Designing a nanobody against tRNA-dihydrouridine synthase B

Target, tRNA-dihydrouridine synthase B from Bacteroidota (possibly one domain of it): MVGRASFGTPWIFREIKHYLETGEELPKEPFSWYLDVLKQQINQSVNRLDERRGILHSRRHLAATPLFKGIPDFKSTRIAMLRANTMDELFEIMDGIEEKFGLR

Starting nanobody, numbered sequentially along the chain: QVQLQESGGGLVQAGGSLRLSCTTSGLDLDNANLSWFRQAPGEEREFVGAIIWSSGATDYADSVKGRFTISRDNAKNTFYLQMNSLKTEDTAVYYCAAVDIRRFLLGRPRAYWGQGTQVTVSS

The two are predicted to dock like this:
Amino acid sequence: MVGRASFGTPWIFREIKHYLETGEELPKEPFSWYLDVLKQQINQSVNRLDERRGILHSRRHLAATPLFKGIPDFKSTRIAMLRANTMDELFEIMDGIEEKFGLR
Amino acid sequence: QVQLQESGGGLVQAGGSLRLSCTTSGLDLDNANLSWFRQAPGEEREFVGAIIWSSGATDYADSVKGRFTISRDNAKNTFYLQMNSLKTEDTAVYYCAAVDIRRFLLGRPRAYWGQGTQVTVSS
Repeated sequence: MVGRASFGTPWIFREIKHYLETGEELPKEPFSWYLDVLKQQINQSVNRLDERRGILHSRRHLAATPLFKGIPDFKSTRIAMLRANTMDELFEIMDGIEEKFGLR
Repeated sequence: QVQLQESGGGLVQAGGSLRLSCTTSGLDLDNANLSWFRQAPGEEREFVGAIIWSSGATDYADSVKGRFTISRDNAKNTFYLQMNSLKTEDTAVYYCAAVDIRRFLLGRPRAYWGQGTQVTVSS
């Protein structure tokens, strides 16, 4: 059962498990893979609670995630994500990040 | 210096229960992923489950879901593996392990392992 404690790094169990099993880190997945995992976590929060509370709780994941670390000129996009009030609004911003910042 | 010490292993009948403990020292628990692994003779180590200390979030291998529960005690710097409905297939040496999440995310991972405790499930 995934609890609230995976904020910002929902993939971390899989990656640490692999490291402990093999002594090596997994090859990094594409940016879109990690973004999709974060979107799934947001969707689960919305389904478990409701859209308003699920989006508010998801701001913790957005604030804690290292996924966007080091992207130049990201501040306004981060603010837009944190101000989004619906899943559709939030996901539209998120889906545009890869192209907007040239992340492939 | 980080140290992990398992205890609570022993002999138990199938269908029984056993609780393992892993006491930690020298570890920054607020940033720790703490895991249980097991190894039967002639086999590779197998992941059992993990807990993120700060949040209490857990993850389990499919083979133990619903039977095993991981928990923690802040006052004792100890996390536990509660094993219920034990099967002969659960017979193994059980190890606890730790990884500092911040080091992991910075690309400088380091693993710490305990010495292991034997669990034997008899039919």

All structures and effects described here were computed by a prediction model, not measured, and real binding may differ.

1. The first mutant carried A57W in CDR2, where the binder's alanine had touched only the target's Phe13. The mutation was predicted to stabilize the complex and was kept. The pose shifted, Trp57 packed against target Pro10, Phe13 and His61, and the binder's Asn31 gained a hydrogen bond to target Lys69. The broad indole ring probably covered surface that a methyl group could not reach.

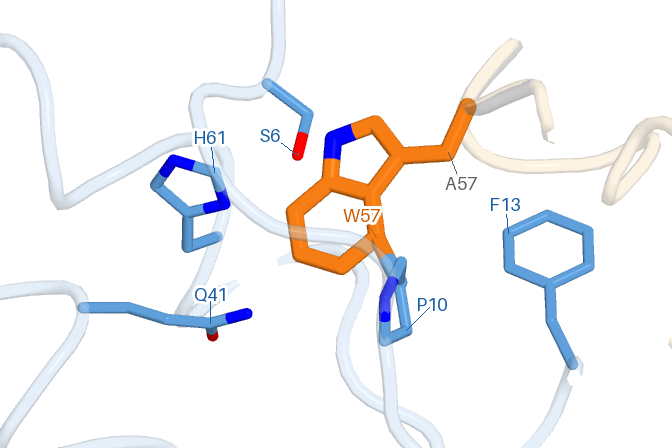
A57W near target Pro10, Phe13 and His61, with the old binder overlaid on the new pose, the old side chain gray, the new one orange and target residues blue. Dashes in these pictures mark polar contacts in a single prediction; the description keeps to bonds found in a majority of the models.

2. F104W replaced a CDR3 phenylalanine that lay against Ile12, Glu15, Ile16 and Tyr19 on a target helix. It was predicted to destabilize the complex severely and was dropped. The model could not place this mutant with confidence, leaving no reliable contacts to explain the result.

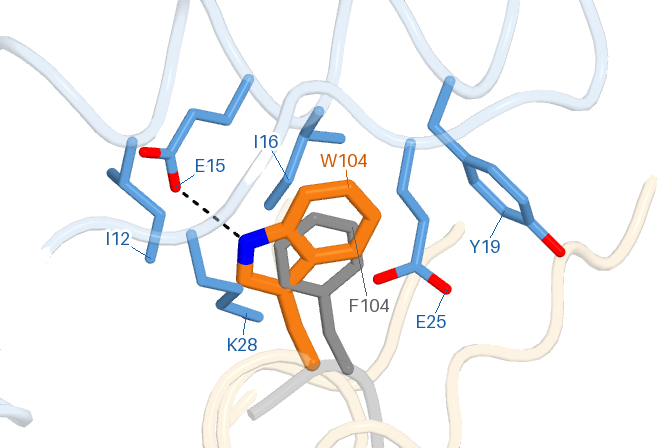
F104W with target Ile12, Glu15, Ile16 and Tyr19.

3. In the best design so far, Leu105 of CDR3 contacted the target's Trp11, Ile12 and Pro66. L105M was predicted to stabilize the complex and was carried forward. Met105 retained only Trp11, while the binder's Ile101 now reached target Lys69. A flexible, unbranched side chain may have let the loop settle better, although the contacts alone did not explain the gain.

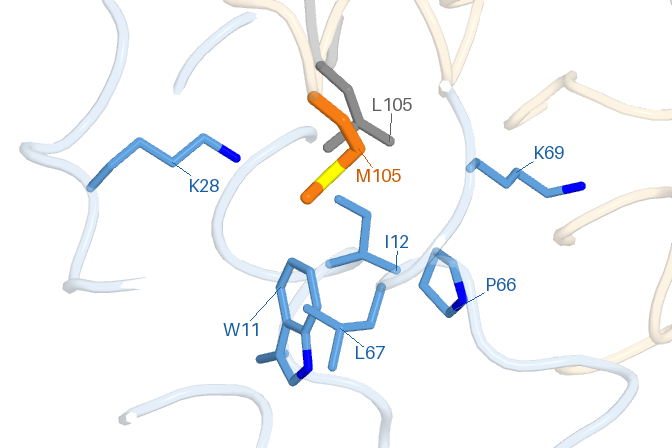
L105M with target Trp11, Ile12, Pro66 and Lys69.

4. M105P put proline in place of the methionine resting on target Trp11. Strong destabilization was predicted, so Met105 stayed. No dependable pose emerged. Proline restricts the backbone and lacks an amide hydrogen, which may have disrupted the shape of CDR3.

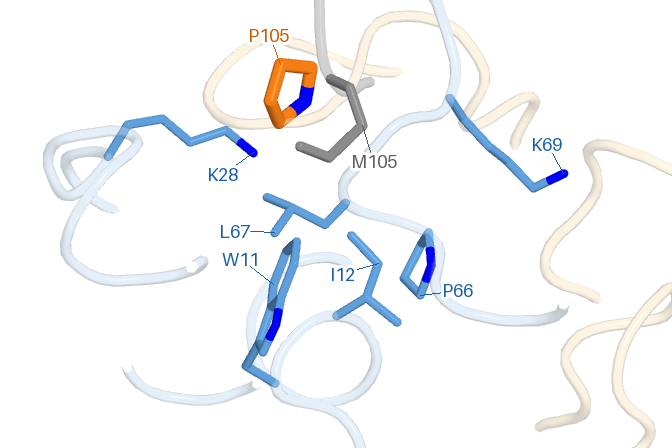
M105P near target Trp11, Ile12 and Pro66, with the mutant overlaid on the earlier design's pose.

5. R110N changed a CDR3 arginine that only grazed the target's Tyr19. Predicted stability was essentially unchanged, and the mutation was not adopted. Asn110 made the same marginal contact, suggesting that neither arginine's length nor its positive charge was essential here.

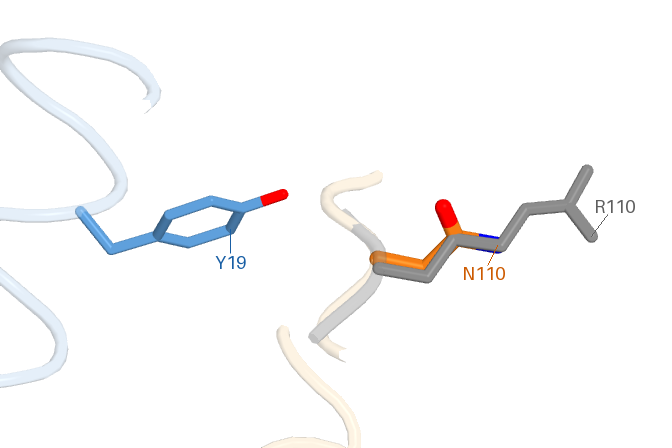
R110N beside target Tyr19.

6. I51L/I101L exchanged two isoleucines, one in CDR2 that brushed target Phe13 and one in CDR3 that packed against target Lys69. Together they were predicted to stabilize the complex, and both were retained. Leu51 remained peripheral, Leu101 added target Ile12, and the binder's Trp57 gained target Gly8, Thr9 and Thr65. Leucine branches farther from the backbone than isoleucine and may have fitted better, but neither mutation could be credited alone.

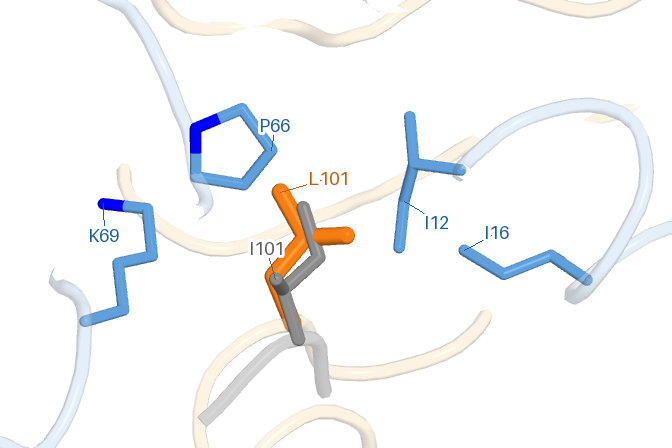
I101L with target Ile12, Ile16, Pro66 and Lys69.

7. N31S/W57A altered CDR1's Asn31, hydrogen-bonded to target Lys69, and CDR2's Trp57, which by then covered target Gly8, Thr9, Phe13, His61, Ala64 and Thr65. The pair was predicted to destabilize the complex greatly and was discarded. Ser31 made no lasting contact, Ala57 kept only Phe13, and the binder's Leu101 lost Lys69. Both shorter side chains apparently fell short of their partners, though their separate costs were unresolved.

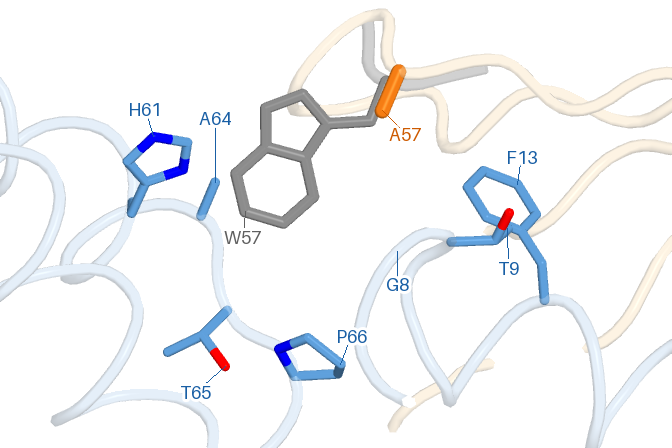
W57A with target Gly8, Thr9, Phe13, His61, Ala64 and Thr65.

8. W57A/R110E combined removal of the same widely contacting tryptophan with a charge reversal at the edge of target Tyr19. This mutant was predicted to destabilize the complex and was set aside. Ala57 touched only target Ser6 and Phe13, Glu110 still skimmed Tyr19, and the binder's Met105 gained target Pro66. Losing the ring's packing was the likelier cause.

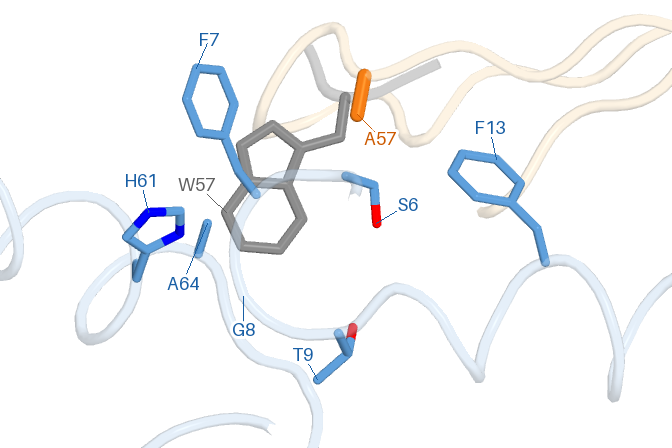
W57A with target Ser6, Phe13, His61 and Ala64.

9. W57A alone removed the ring that spanned the target's Gly8–Thr9 loop, Phe13 and the region from His61 to Thr65. A large destabilization was predicted, and Trp57 remained. Ala57 held only Phe13, and the binder's Leu101 lost target Ile12. This isolated the tryptophan's importance and suggested that it also steadied packing elsewhere. The contacts did not clearly show why adding R110E had softened the loss.

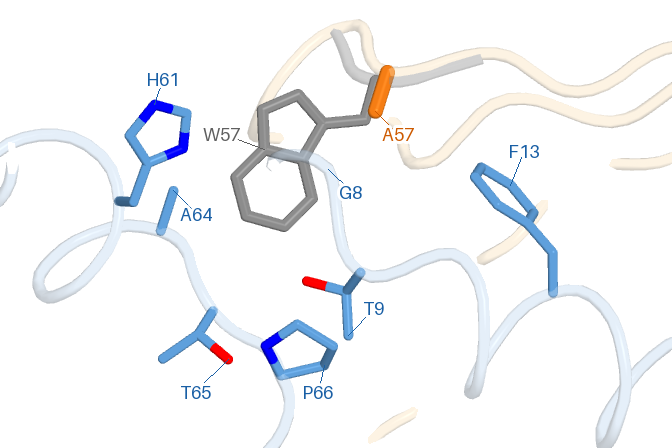
W57A with target Gly8, Thr9, Phe13, His61 and Thr65.

10. S55N/R102N changed CDR2's Ser55, in faint contact with target Ala64, and CDR3's Arg102, which lay along target Lys69. The mutant was predicted to destabilize the complex markedly and was not kept. Asn55 packed against Ala64, but Asn102 merely brushed target Lys69 and Gly70, and the binder's Trp57 lost target Thr9 and Thr65. Extra bulk at 55 may have displaced the tryptophan, or the shorter side chain at 102 may have withdrawn useful packing.

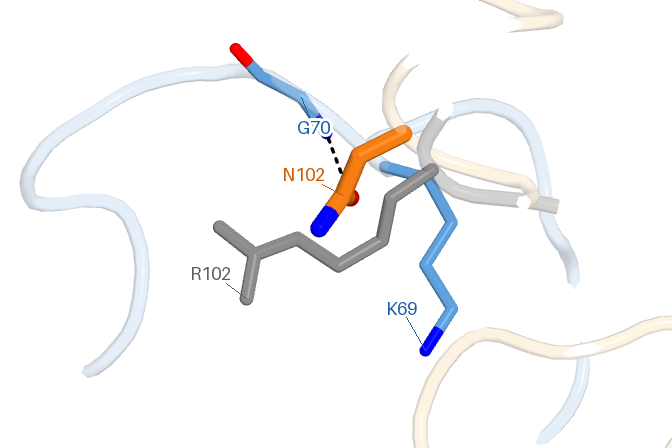
R102N with target Lys69 and Gly70.

11. S55V/L101I replaced the same serine near target Ala64, along with the leucine bridging target Ile12 and Lys69. The model predicted a sharply destabilized complex, and both mutations were dropped. Val55 had no persistent partner, Ile101 only grazed target Ala5, Ile12 and Ile16, and the binder's Trp57 again lost target Thr9 and Thr65. Both new side chains branch next to the backbone, and either could have disturbed the seating of its loop.

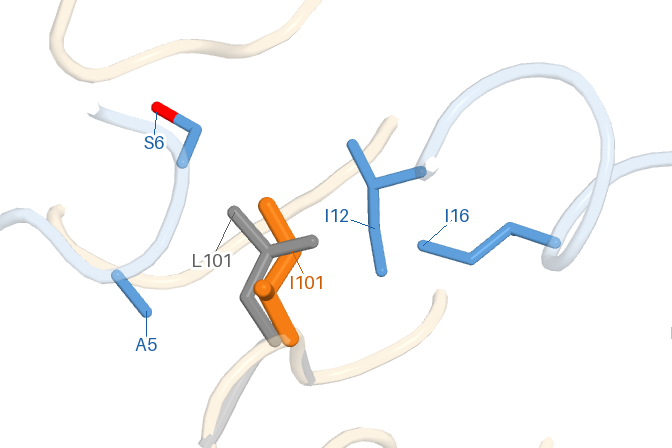
L101I near target Ala5, Ile12 and Ile16, with the old binder overlaid on the new pose.

12. I52M/T58P affected two CDR2 residues at the target's Phe13, with Ile52 packed against it and Thr58 just in reach. Heavy destabilization was predicted, so neither mutation was adopted. Met52 kept the contact, Pro58 had no steady partner, and the binder's Trp57 lost target Thr9, Phe13 and Thr65. A proline next to the tryptophan may have distorted the backbone supporting it, though the methionine could also have contributed.

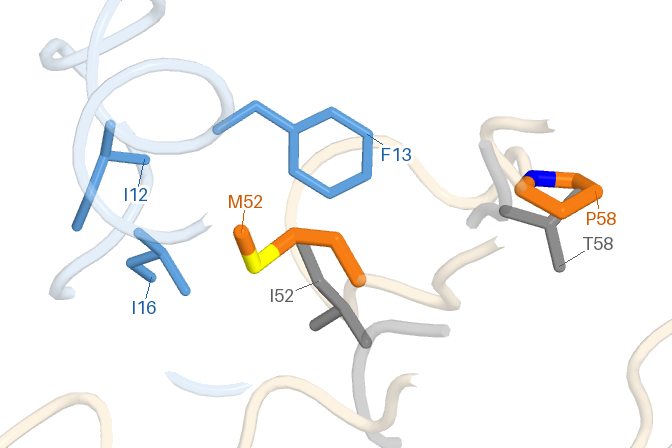
I52M/T58P near target Ile12, Phe13 and Ile16, with the old binder overlaid on the new pose.

13. G107S/A111P changed two lightly engaged CDR3 residues, Gly107 near target Glu25 and Ala111 near target Tyr19 and Leu20. The pair was predicted to destabilize the complex severely and was discarded. The mutant's pose was uncertain. Removing glycine and adding proline both narrow the backbone's options, so the loop may have been unable to adopt its earlier shape.

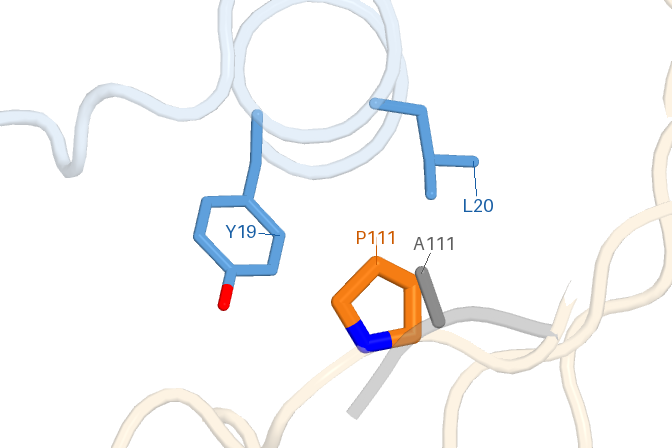
A111P with target Tyr19 and Leu20.

14. D28N/F104W paired a change at CDR1's Asp28, which had no regular target contact, with enlargement of the ring lying on target Ile12, Glu15, Ile16 and Tyr19. The combination was predicted to stabilize the complex and became the best design so far. Asn28 stayed unengaged, while Trp104 kept that packing and hydrogen-bonded to Glu15, as an indole NH can and a phenyl ring cannot. The binder's Leu101 gained target Pro66, although its Val99 lost Tyr19 and its Arg102 lost Lys69. Because F104W had fared badly in mutant 2, any benefit probably depended on D28N or on the mutations adopted in between.

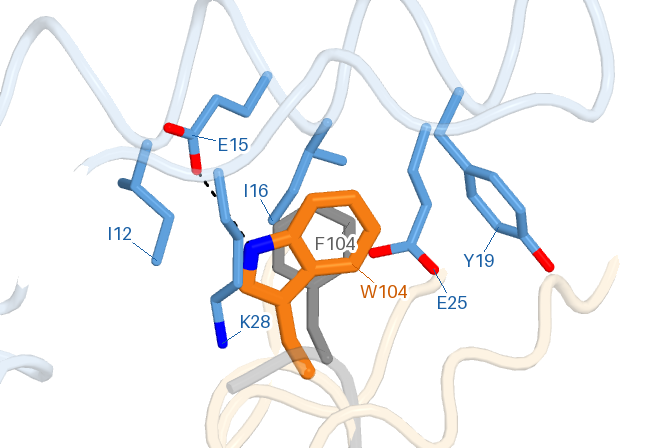
F104W with target Ile12, Glu15, Ile16 and Tyr19.

15. A50L/A97T enlarged two alanines, Ala50 of CDR2 against target Phe13 and Ala97 of CDR3 against target Leu20. The complex was predicted to be greatly destabilized, and the alanines stayed. Both new residues kept those partners, but the binder's Trp57 traded target Thr9 for Pro10, and its Leu101 lost target Ile12. Trp104 lost its hydrogen bond to target Glu15 while its backbone gained one to target Lys28. Added bulk at either site may have nudged the target helix out of register.

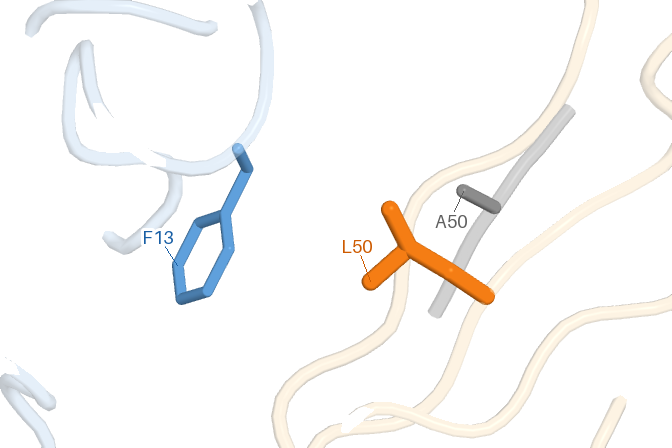
A50L against target Phe13.

16. P109Q replaced a CDR3 proline nestled against the target's Tyr19 and Glu25. It was predicted to destabilize the complex substantially and was dropped. Gln109 preserved both contacts and even added a hydrogen bond to Glu25, so the contacts did not account for the loss. Proline's rigidity may have mattered more than an extra polar interaction.

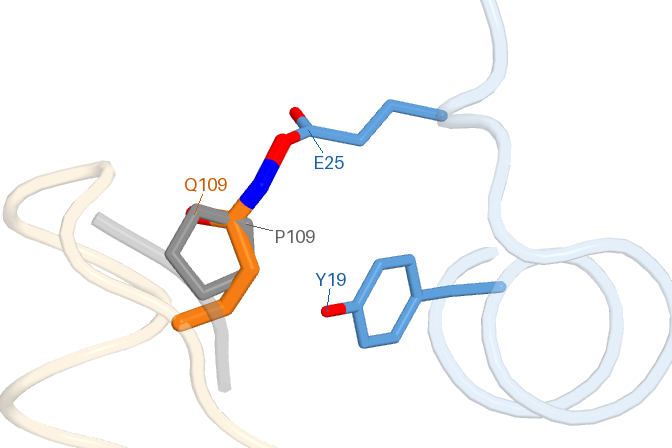
P109Q with target Tyr19 and Glu25.

17. W57N/W104F replaced the binder's Trp57, spread over target Phe13 and the surrounding patch, and Trp104, packed on the target helix and hydrogen-bonded to Glu15. A large destabilization was predicted, and both tryptophans were retained. Asn57 reached only Phe13, and Phe104 kept its packing without the hydrogen bond. The binder's Val99 regained target Tyr19, and its Met105 exchanged target Lys69 for Pro66. Given the W57A result, shrinking residue 57 could have explained much of the loss.

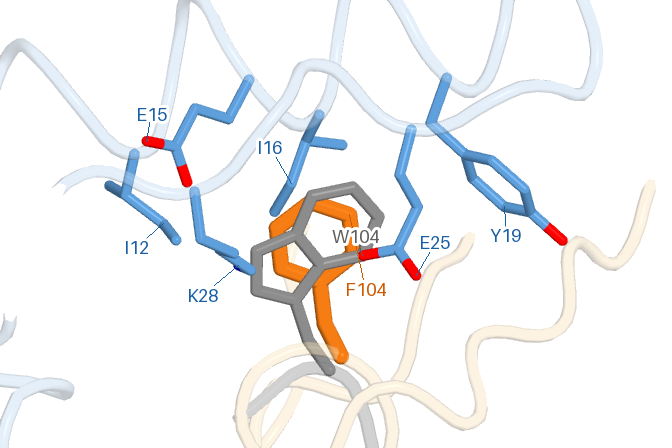
W104F with target Ile12, Glu15, Ile16 and Tyr19.

18. R110I placed a branched hydrophobic residue where the binder's arginine skimmed target Tyr19. The mutation was predicted to destabilize the complex strongly and was not kept. Ile110 touched Tyr19 just as lightly, offering no explanation. Since asparagine had been tolerated in an earlier design, this position may prefer a polar side chain or one unbranched near the backbone.

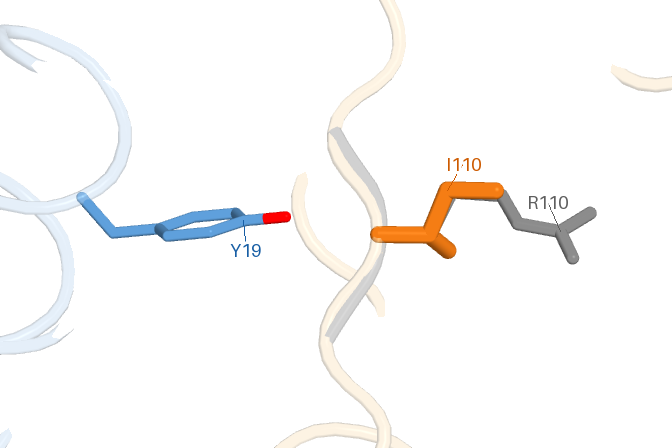
R110I beside target Tyr19, with the old binder overlaid on the new pose.

The best design overall was mutant 14, carrying D28N/I51L/A57W/I101L/F104W/L105M. It was predicted to form a far more stable complex than the starting nanobody, and its interface was modelled with confidence.

Final sequence: QVQLQESGGGLVQAGGSLRLSCTTSGLNLDNANLSWFRQAPGEEREFVGALIWSSGWTDYADSVKGRFTISRDNAKNTFYLQMNSLKTEDTAVYYCAAVDLRRWMLGRPRAYWGQGTQVTVSS

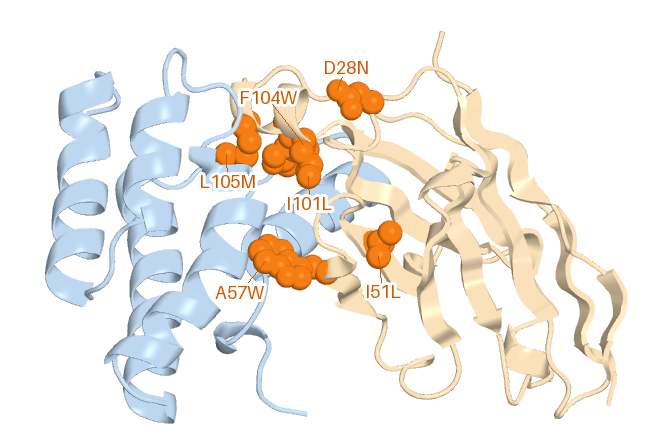
The final complex, with the target pale blue, the binder pale orange and side chains differing from the start shown as orange spheres.

The predictions favored broad, largely hydrophobic coverage of the target helix from Trp11 to Glu21. Target Phe13 was surrounded by the binder's Ala50, Ile52, Trp57 and Asp59, and target Leu20 by its Phe37, Ala97, Val99 and Trp113. The clearest preference was for a large aromatic side chain at binder position 57, reaching from the target's Gly8–Thr9 loop to His61 and Thr65.

In CDR3, the predictions favored leucine at 101 against target Ile12, Pro66 and Lys69, flexible methionine at 105 against Trp11, Leu67 and Lys69, and proline at 109 against Tyr19 and Glu25. Position 104 held an aromatic ring throughout, with tryptophan favored only in the later design containing Asn28. Hydrogen bonds from the binder's Trp104 to target Glu15 and from its Asn31 to target Lys69 complemented the packing.

The predictions argued against shrinking binder residue 57, introducing proline at 105, replacing Pro109 with glutamine or placing isoleucine at 110. On the weaker evidence of paired mutations, they also disfavored added bulk at 50, 55 and 97, and new prolines at 58 and 111.